# Replacements in a minibinder against a Streptococcus azizii protein

The target was an Immunity protein 40 domain-containing protein from Streptococcus azizii, possibly a single domain of it.

Target sequence: MELNFLGKGVSLSEIGVNEYVYAWKHVDAVLSEIKKLNLVILGGDVYIEKNHRMTLTYDSWYYNRLYTPSDCKLSIDKARGYIYDYIEKNGDLYYFSFIL

Starting minibinder, 93 residues: MKTPDELILDFLRDQLDYSRELVERGDYENAYIAANFVRELYRKVEYGLRGQIGSFLEQRGGDPDDVSEELYEAFQEVKREAEEFIKELEELQ

Predicted structure:
């Protein structure tokens, strides 16, 4: 059900969430795998580890699907842009989920 | 007969009530897990609604009023309650 791309995801099951999050250093490789599967990223959430537990930052991004063949590429470009801007502003200690 | 969205709303409210009961019993860990489950569910609905609604409106020139205002407001209320509750639980841990 939930995809752990390249085995690089950190499970959120400890906080009751059935998702994986990825450190910034894995994001480009994960986006490449999503592209290979021709999937659309509807959005994602930003987490940070506090007290040995993943904690939601309440920062997120959204992609409004256009229902065209380019949705996969456009949603990946949106995710990459958001994450790179986020890291530039806030640093590289954050984790990112991808909602497919 | 209830729609899938109405059934999801009922479930989310029931789970928030359950989480509050757990707090009253002092079971903060399970309350936190239950509350995060509620948040995960409404955010998946929200992502789906924003993606579908946004694309639908752009493709069809649709009116935002075509989305049930009552259902939208109910989701926003559940979202606000859940987020406030989760933040409170995070402060206790």
């Amino acid at each position: 059900m939930e995809l752990n791309f390249l085995g690089k995801g950190v499970s959120l099951s400890e906080i009751g969430v059935n998702e994986y999050v990825y450190a910034w250093k894995h994001v480009d490789a994960v986006l490449s795998e999503i592209k290979k599967l021709n999937l659309v990223i509807l959005g994602g959430d930003v987490y940070i580890e506090k007290n040995h537990r993943m904690t939601l930052t309440y920062d997120s991004w959204y992609y409004n699907r256009l229902y065209t063949p380019s949705d996969c590429k456009l949603s990946i470009d949106k995710a990459r842009g958001y994450i790179y801007d986020y890291i530039e502003k806030n640093g590289d200690l954050y984790y990112f989920s991808f909602i497919l | 007969m209830k729609t899938p969205d109405e059934l999801i709303l009922d479930f989310l409210r029931d789970q928030l009530d359950y989480s509050r009961e757990l707090v009253e019993r002092g079971d903060y860990e399970n309350a936190y897990i239950a509350a995060n489950f509620v948040r995960e569910l409404y955010r998946k609905v929200e992502y789906g609604l924003r993606g579908q609604i946004g694309s639908f409106l752009e493709q069809r020139g649709g009116d935002p009023d075509d989305v049930s205002e009552e259902l939208y407001e109910a989701f926003q209320e559940v979202k606000r309650e859940a987020e406030e509750f989760i933040k409170e639980l995070e402060e206790l841990q």

The site comprised target strand residues, including Leu42, Gly43, Asp45, Arg53, Tyr62 and Ile99, and loop residues such as Ile15, Val17 and Tyr58. The binder met it mainly with helix 2, assisted by helix 3. All structures, and the direction of every change in binding, were computed predictions that no measurement confirmed.

## Variant 1: D5V, I33M, R39L, E83K

In binder helix 2, Ile33 lay against target Gly16 and Arg39 against target Leu56. Glu83 in helix 3 met target Tyr58, while Asp5 in helix 1 had no lasting contact.

The modelled interface improved, making this the best design so far. Met33 additionally reached target Ile15, Leu39 and Lys83 met target Tyr58, and Val5 stayed unengaged. Binder Lys44 and Glu58 gained salt bridges to target Glu2 and Arg65, and binder Arg50 a hydrogen bond to target Asn64. Broader nonpolar packing may have helped, though no replacement was isolated.

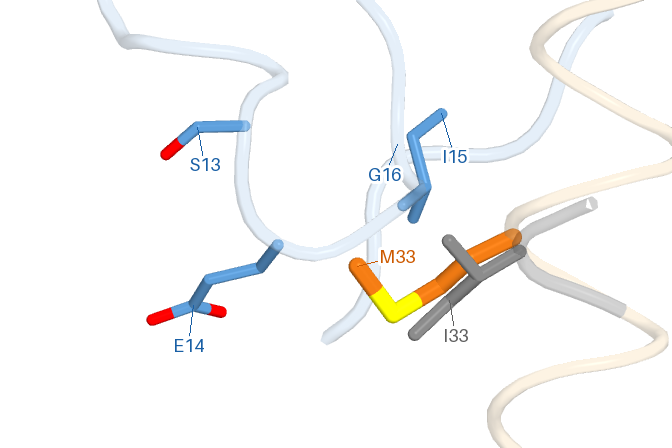
I33M near target Ile15 and Gly16, with the old side chain gray, the new one orange and target residues blue. Here and below, any dashes link polar atoms that lie close in one sampled model; the description keeps to bonds found in a majority of the models.

## Variant 2: F37H, E40Y, Y47L, K83F

Binder Tyr47, in helix 2, covered target Leu42, Gly43, Gly44, Tyr62 and Ile99, hydrogen bonding to Asp45 and the Gly44 backbone. Binder Phe37 grazed target Gly16, Glu40 touched target Val17 and Asn18, and Lys83 met target Tyr58.

The modelled interface deteriorated sharply. No reliable binding arrangement emerged, leaving no contacts to explain the loss.

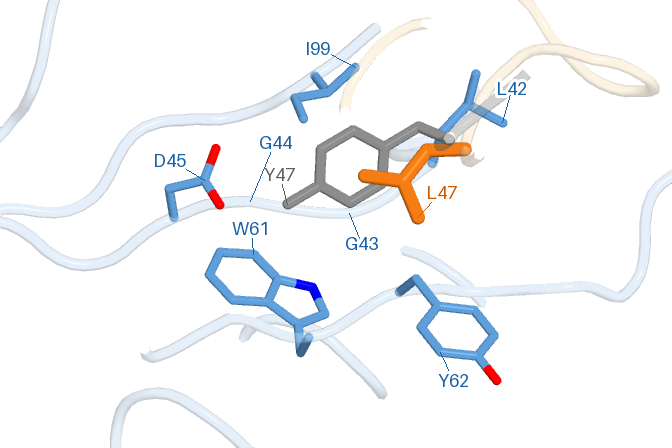
Y47L among target Leu42, Gly43, Tyr62 and Ile99.

## Variant 3: Y47F, P64M, K79A

Binder Tyr47 lost its hydroxyl. Also replaced were loop residue Pro64, which rested on target Arg65, and Lys79 in helix 3, which brushed target Tyr62.

A large deterioration of the modelled interface followed, with the binder's placement uncertain. Lost hydrogen bonding or a loop loosened by removing proline could have contributed.

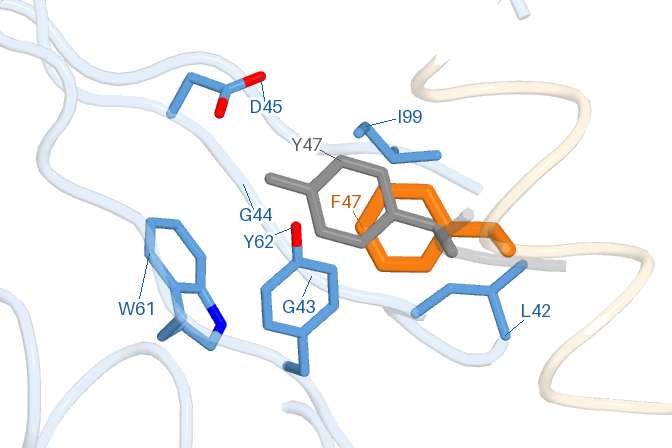
Y47F beside target Gly44, Asp45 and Tyr62.

## Variant 4: M33I, E40A, Y47G, K83E

Binder Met33, on target Ile15 and Gly16, and Lys83, on target Tyr58, reverted to their starting identities. Glu40, beside target Val17, was shortened, and binder Tyr47 lost the side chain covering the strands.

The modelled interface deteriorated greatly, and no dependable complex was predicted. Glycine plausibly left the nonpolar patch uncovered and destabilized the helix.

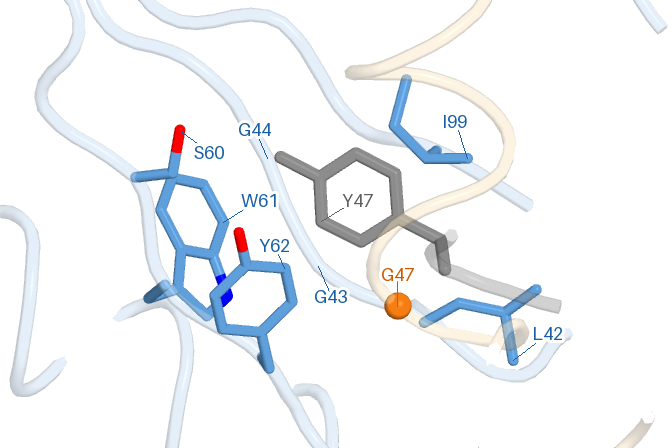
Y47G, with the variant laid onto the earlier design's pose, near target Leu42, Tyr62 and Ile99.

## Variant 5: R43N, E46Y, K83M, Q93W

Binder Arg43 had formed a salt bridge with target Asp45, and Lys83 had touched target Tyr58. Binder Glu46 and Gln93 had hydrogen bonded to target Tyr62 and Arg53, respectively.

This set made the modelled interface much worse and left the docking unresolved. Losing the charge pair was one possible cause, since asparagine is short and neutral.

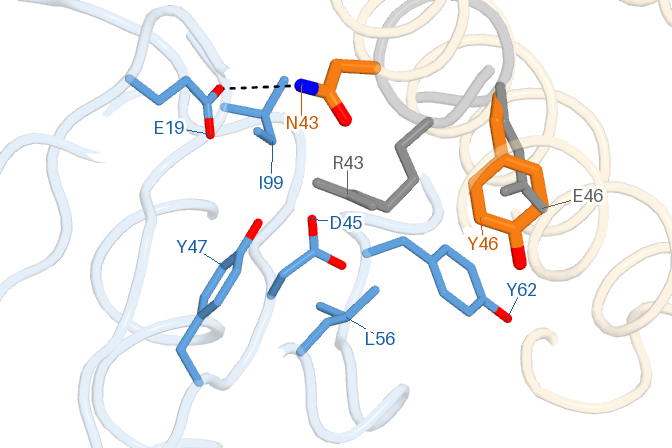
R43N and E46Y near target Asp45, Leu56 and Tyr62.

## Variant 6: L39K, E40R, K44R, E46L

Binder Lys44 had paired with target Glu2 and Glu19, and Glu40 lay near that same Glu19. Binder Leu39 and Glu46 had contacted target Tyr58 and Tyr62, respectively.

The modelled interface deteriorated severely, without a trustworthy placement. Positive charge might seem suited to the acidic patch, but bulky arginines may have crowded it.

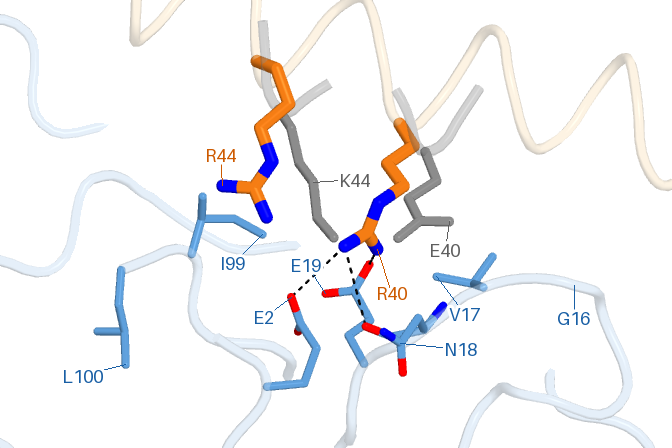
E40R and K44R near target Glu2, Val17 and Glu19.

## Variant 7: Y47L, K87E

Binder Tyr47 had supplied both packing and hydrogen bonds on the strands, whereas Lys87 in helix 3 had no persistent partner.

The modelled interface was essentially unchanged, and variant 1 remained the best design so far. Leu47 still covered target Leu42, Gly43, Tyr62 and Ile99, and Glu87 grazed target Tyr58. Tyrosine's hydrogen bonds disappeared, but binder Arg43 now bonded to the target Gly44 backbone. Nonpolar coverage, perhaps aided by this compensation, appeared sufficient, so Y47L alone probably did not explain variant 2.

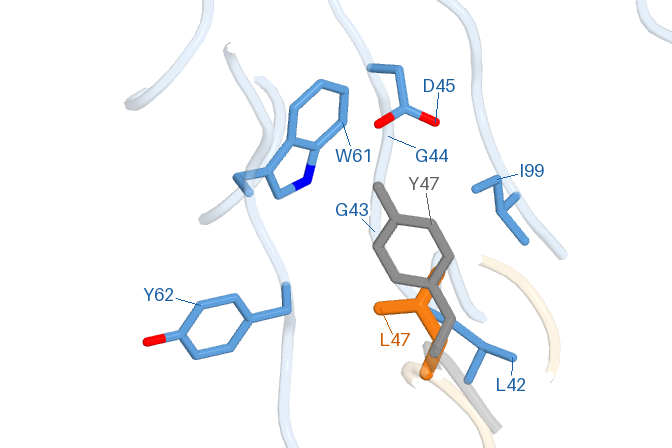
Y47L beside target Leu42, Gly44, Asp45 and Tyr62.

## Variant 8: L39Y, Y47L, S55Q

Along binder helix 2, Leu39 had rested on target Tyr58, Tyr47 had covered the strand patch, and Ser55 had hydrogen bonded to the target Leu66 backbone.

The modelled interface held about level, and nothing was carried forward. Tyr39 spanned target Leu56 and Tyr58, Leu47 retained most of the patch, and Gln55 skimmed target Leu66 and Tyr67. Binder Arg43 gained hydrogen bonds to the target backbone while binder Asn36 and Glu40 lost theirs, so gains and losses may have cancelled.

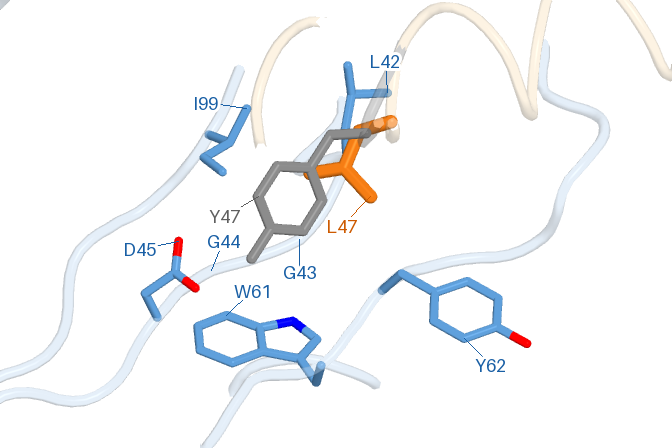
Y47L with target Gly43, Trp61, Tyr62 and Ile99.

## Variant 9: F37S, E40A

Binder Phe37 had only brushed target Gly16. Binder Glu40 had touched target Val17 and Asn18 and hydrogen bonded to the latter's backbone, with its carboxylate near target Glu19.

The modelled interface improved greatly, and both replacements joined the best design so far. Ala40 kept the contact with target Val17, Ser37 lightly touched that loop, and binder Arg50 settled against target Asn64, although binder Asn36 lost a hydrogen bond. Relief of repulsion between the glutamates was a likely reason, but removing an underused aromatic ring could also have helped. E40A had not rescued variant 4, which lacked a side chain at binder position 47.

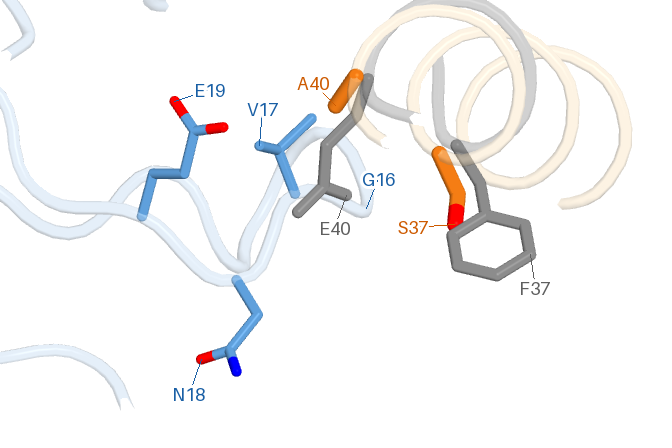
E40A and F37S beside target Gly16, Val17, Asn18 and Glu19.

## Variant 10: E29D, N36H, R50H, E58M

Binder Glu29 and Glu58 had formed salt bridges with target Arg53 and Arg65. Binder Asn36 had touched target Ile15, while Arg50 lay on target Tyr62 and hydrogen bonded to target Asn64.

The result was a far poorer modelled interface with no settled geometry. Shortening or neutralizing the charged side chains probably disrupted polar contacts along helix 2.

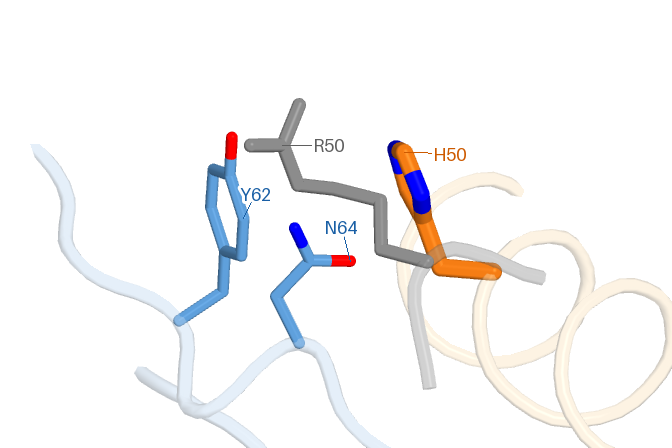
R50H near target Tyr62 and Asn64.

## Variant 11: Y47P, Q52F, K83D

Binder Tyr47 had occupied the strand patch, Gln52 had met target Leu66, and Lys83 had leaned on target Tyr58.

The modelled interface deteriorated steeply, and the binder could not be placed reliably. Proline lacks the backbone hydrogen that helical bonding requires and may have distorted helix 2.

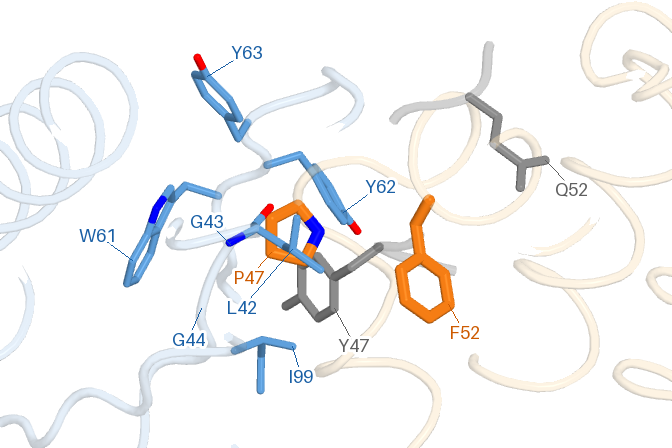
Y47P and Q52F, with the variant laid onto the earlier design's pose, near target Leu42, Tyr62 and Tyr63.

## Variant 12: E46V, R50F, G51Y

Binder Glu46 had grazed target Tyr62, and Arg50 had engaged target Tyr62 and Asn64. Binder Gly51 had shared a backbone hydrogen bond with target Leu66.

The modelled interface became much worse. Val46 and Phe50 made no lasting contacts, while Tyr51 met target Tyr62. Binder Gln52 now touched target Leu42, and binder Tyr47 lost its hold on target Leu42 and Gly43, bonding to target Ser60. The large ring at position 51 may have displaced the helix.

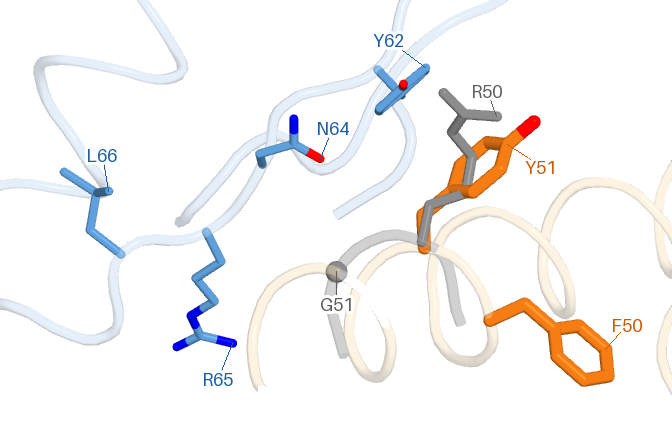
G51Y and R50F near target Tyr62, Asn64, Arg65 and Leu66.

## Variant 13: A40G, Y47S, R50W

Binder Ala40 had touched target Val17, Tyr47 the strand patch, and Arg50 target Tyr62 and Asn64.

Deterioration of the modelled interface was large, with no credible docking. Glycine and serine probably offered too little nonpolar surface, and tryptophan may have been a poor substitute for flexible, charged arginine.

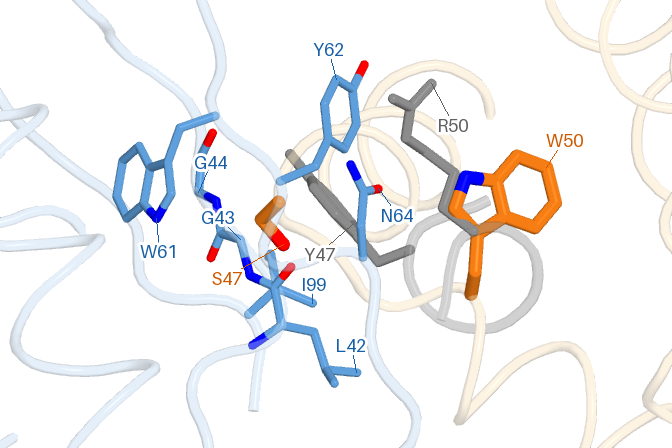
Y47S and R50W, with the variant laid onto the earlier design's pose, near target Leu42, Tyr62 and Asn64.

## Variant 14: Y32L, S37W, I86V

Binder Tyr32 had lain against target Ile15 and Arg53. Binder Ser37 had skimmed target Gly16 and Val17, and Ile86 target Tyr58.

The modelled interface deteriorated. Leu32 kept only a glancing contact with target Arg53, while Trp37 and Val86 remained peripheral. Losing the aromatic packing at position 32 may have outweighed new contacts made by binder Asn36 and Lys44.

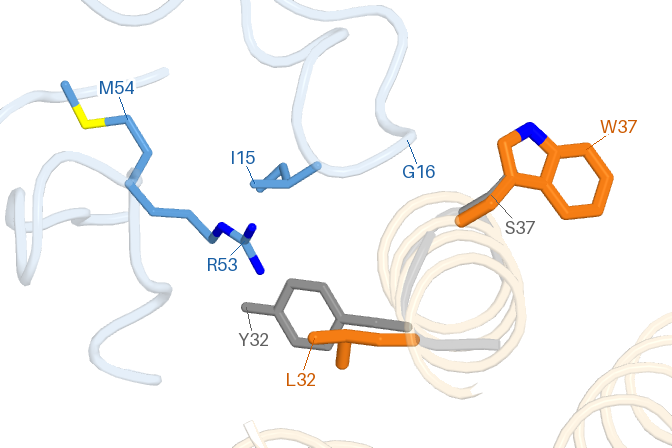
Y32L and S37W near target Ile15, Gly16 and Arg53.

## Variant 15: A40V, E58D, K87E

Binder Ala40 had sat against target Val17, Glu58 had paired with target Arg65, and Lys87 had brushed target Tyr58.

The modelled interface worsened greatly, leaving the new contacts unknown. Branched valine may have fitted the helix poorly, or the shorter aspartate may have missed its partner.

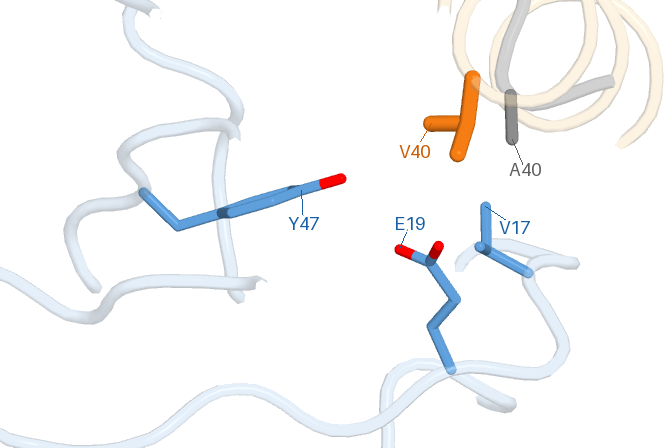
A40V near the target's Val17, Glu19 and Tyr47.

## Variant 16: L39Y, G51A, S55Q

Binder Leu39 by now only grazed target Leu56 and Tyr58. Binder Gly51 and Ser55 both hydrogen bonded to the target Leu66 backbone.

A large improvement in the modelled interface made this the best design so far. Tyr39 lay against target Leu56 and Tyr58, Ala51 met target Arg65, and Gln55 skimmed target Asn64 and Tyr67. Binder Arg43 gained contact with target Tyr62, and binder Lys44 a salt bridge to target Glu19.

Fuller packing and alanine's preference for helices may have outweighed the lost hydrogen bonds. L39Y and S55Q had brought no net gain in variant 8, but that design also differed at positions 37, 40 and 47, so G51A could not take sole credit.

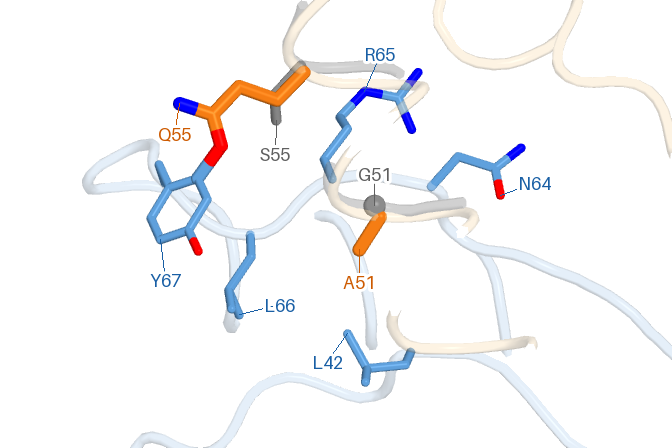
G51A and S55Q near target Asn64, Arg65, Leu66 and Tyr67.

## Variant 17: M33Y, E46Q, I86E, K87R

Binder Met33 had covered target Ile15 and Gly16, and Glu46 had grazed target Tyr62. Binder Lys87 and, more lightly, Ile86 had touched target Tyr58.

The modelled interface deteriorated heavily, and no clear arrangement remained. A rigid ring may have suited the target loop less than flexible methionine, or charge at position 86 may have disturbed the binder's own packing.

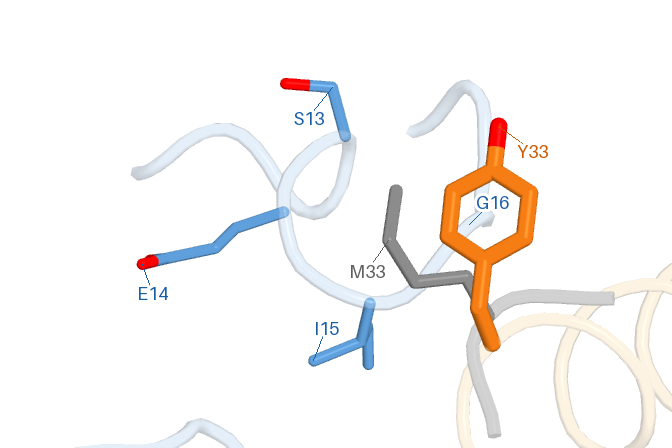
M33Y beside target Ser13, Glu14, Ile15 and Gly16.

## Variant 18: G54R, Y72K, E81D

Binder Gly54 in helix 2 had just reached target Asn64. Tyr72 and Glu81 in helix 3 had no consistent target contact.

The modelled interface was far worse. Arg54 pressed against target Asn64, while Lys72 and Asp81 remained unengaged. Binder Arg50 lost its hydrogen bond to that asparagine, and binder Tyr47 its packing against target Gly44 and Asp45. Arginine may have wedged the helix away, though effects on the binder's fold were also possible.

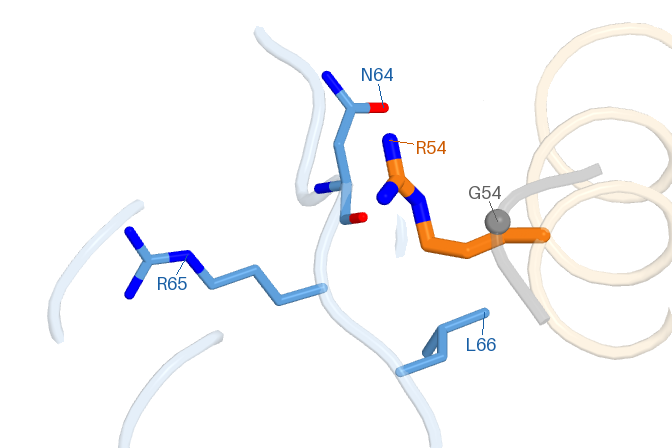
G54R, with the old binder laid onto the new pose, near target Asn64, Arg65 and Leu66.

## The resulting design

Variant 16 was the overall best, with a confidently modelled interface far better than the starting one. It carried D5V, I33M, F37S, R39Y, E40A, G51A, S55Q and E83K.

Final sequence: MKTPVELILDFLRDQLDYSRELVERGDYENAYMAANSVYALYRKVEYGLRAQIGQFLEQRGGDPDDVSEELYEAFQEVKREAKEFIKELEELQ

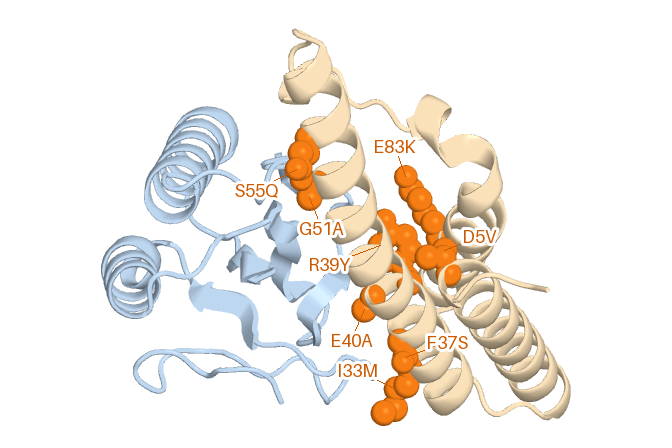
The final complex, with the target pale blue, the binder pale orange and side chains differing from the start as orange spheres.

## What the predictions favored

The predictions favored a helix laid across the target's strands, with a substantial hydrophobic side chain at binder position 47 covering target Leu42, Gly43, Tyr62 and Ile99. Tyrosine was retained there, and leucine could be tolerated. Binder Tyr32 and Met33 covered target Ile15, while binder Tyr39, Lys83 and Lys87 gathered around target Tyr58.

Complementary polar groups flanked this packing: binder Glu29 with target Arg53, Arg43 with target Asp45, Lys44 with target Glu2 and Glu19, Arg50 with target Asn64, and Asp65 with target Lys78. Small residues were favored at close approaches, namely alanine at binder positions 40 and 51 and glycine at 54.

The predictions argued against an acid facing target Glu19, bulk at those close approaches, glycine, serine or proline at binder position 47, and rings in place of binder Arg50. Because replacements always came in groups, each of these preferences remained an inference.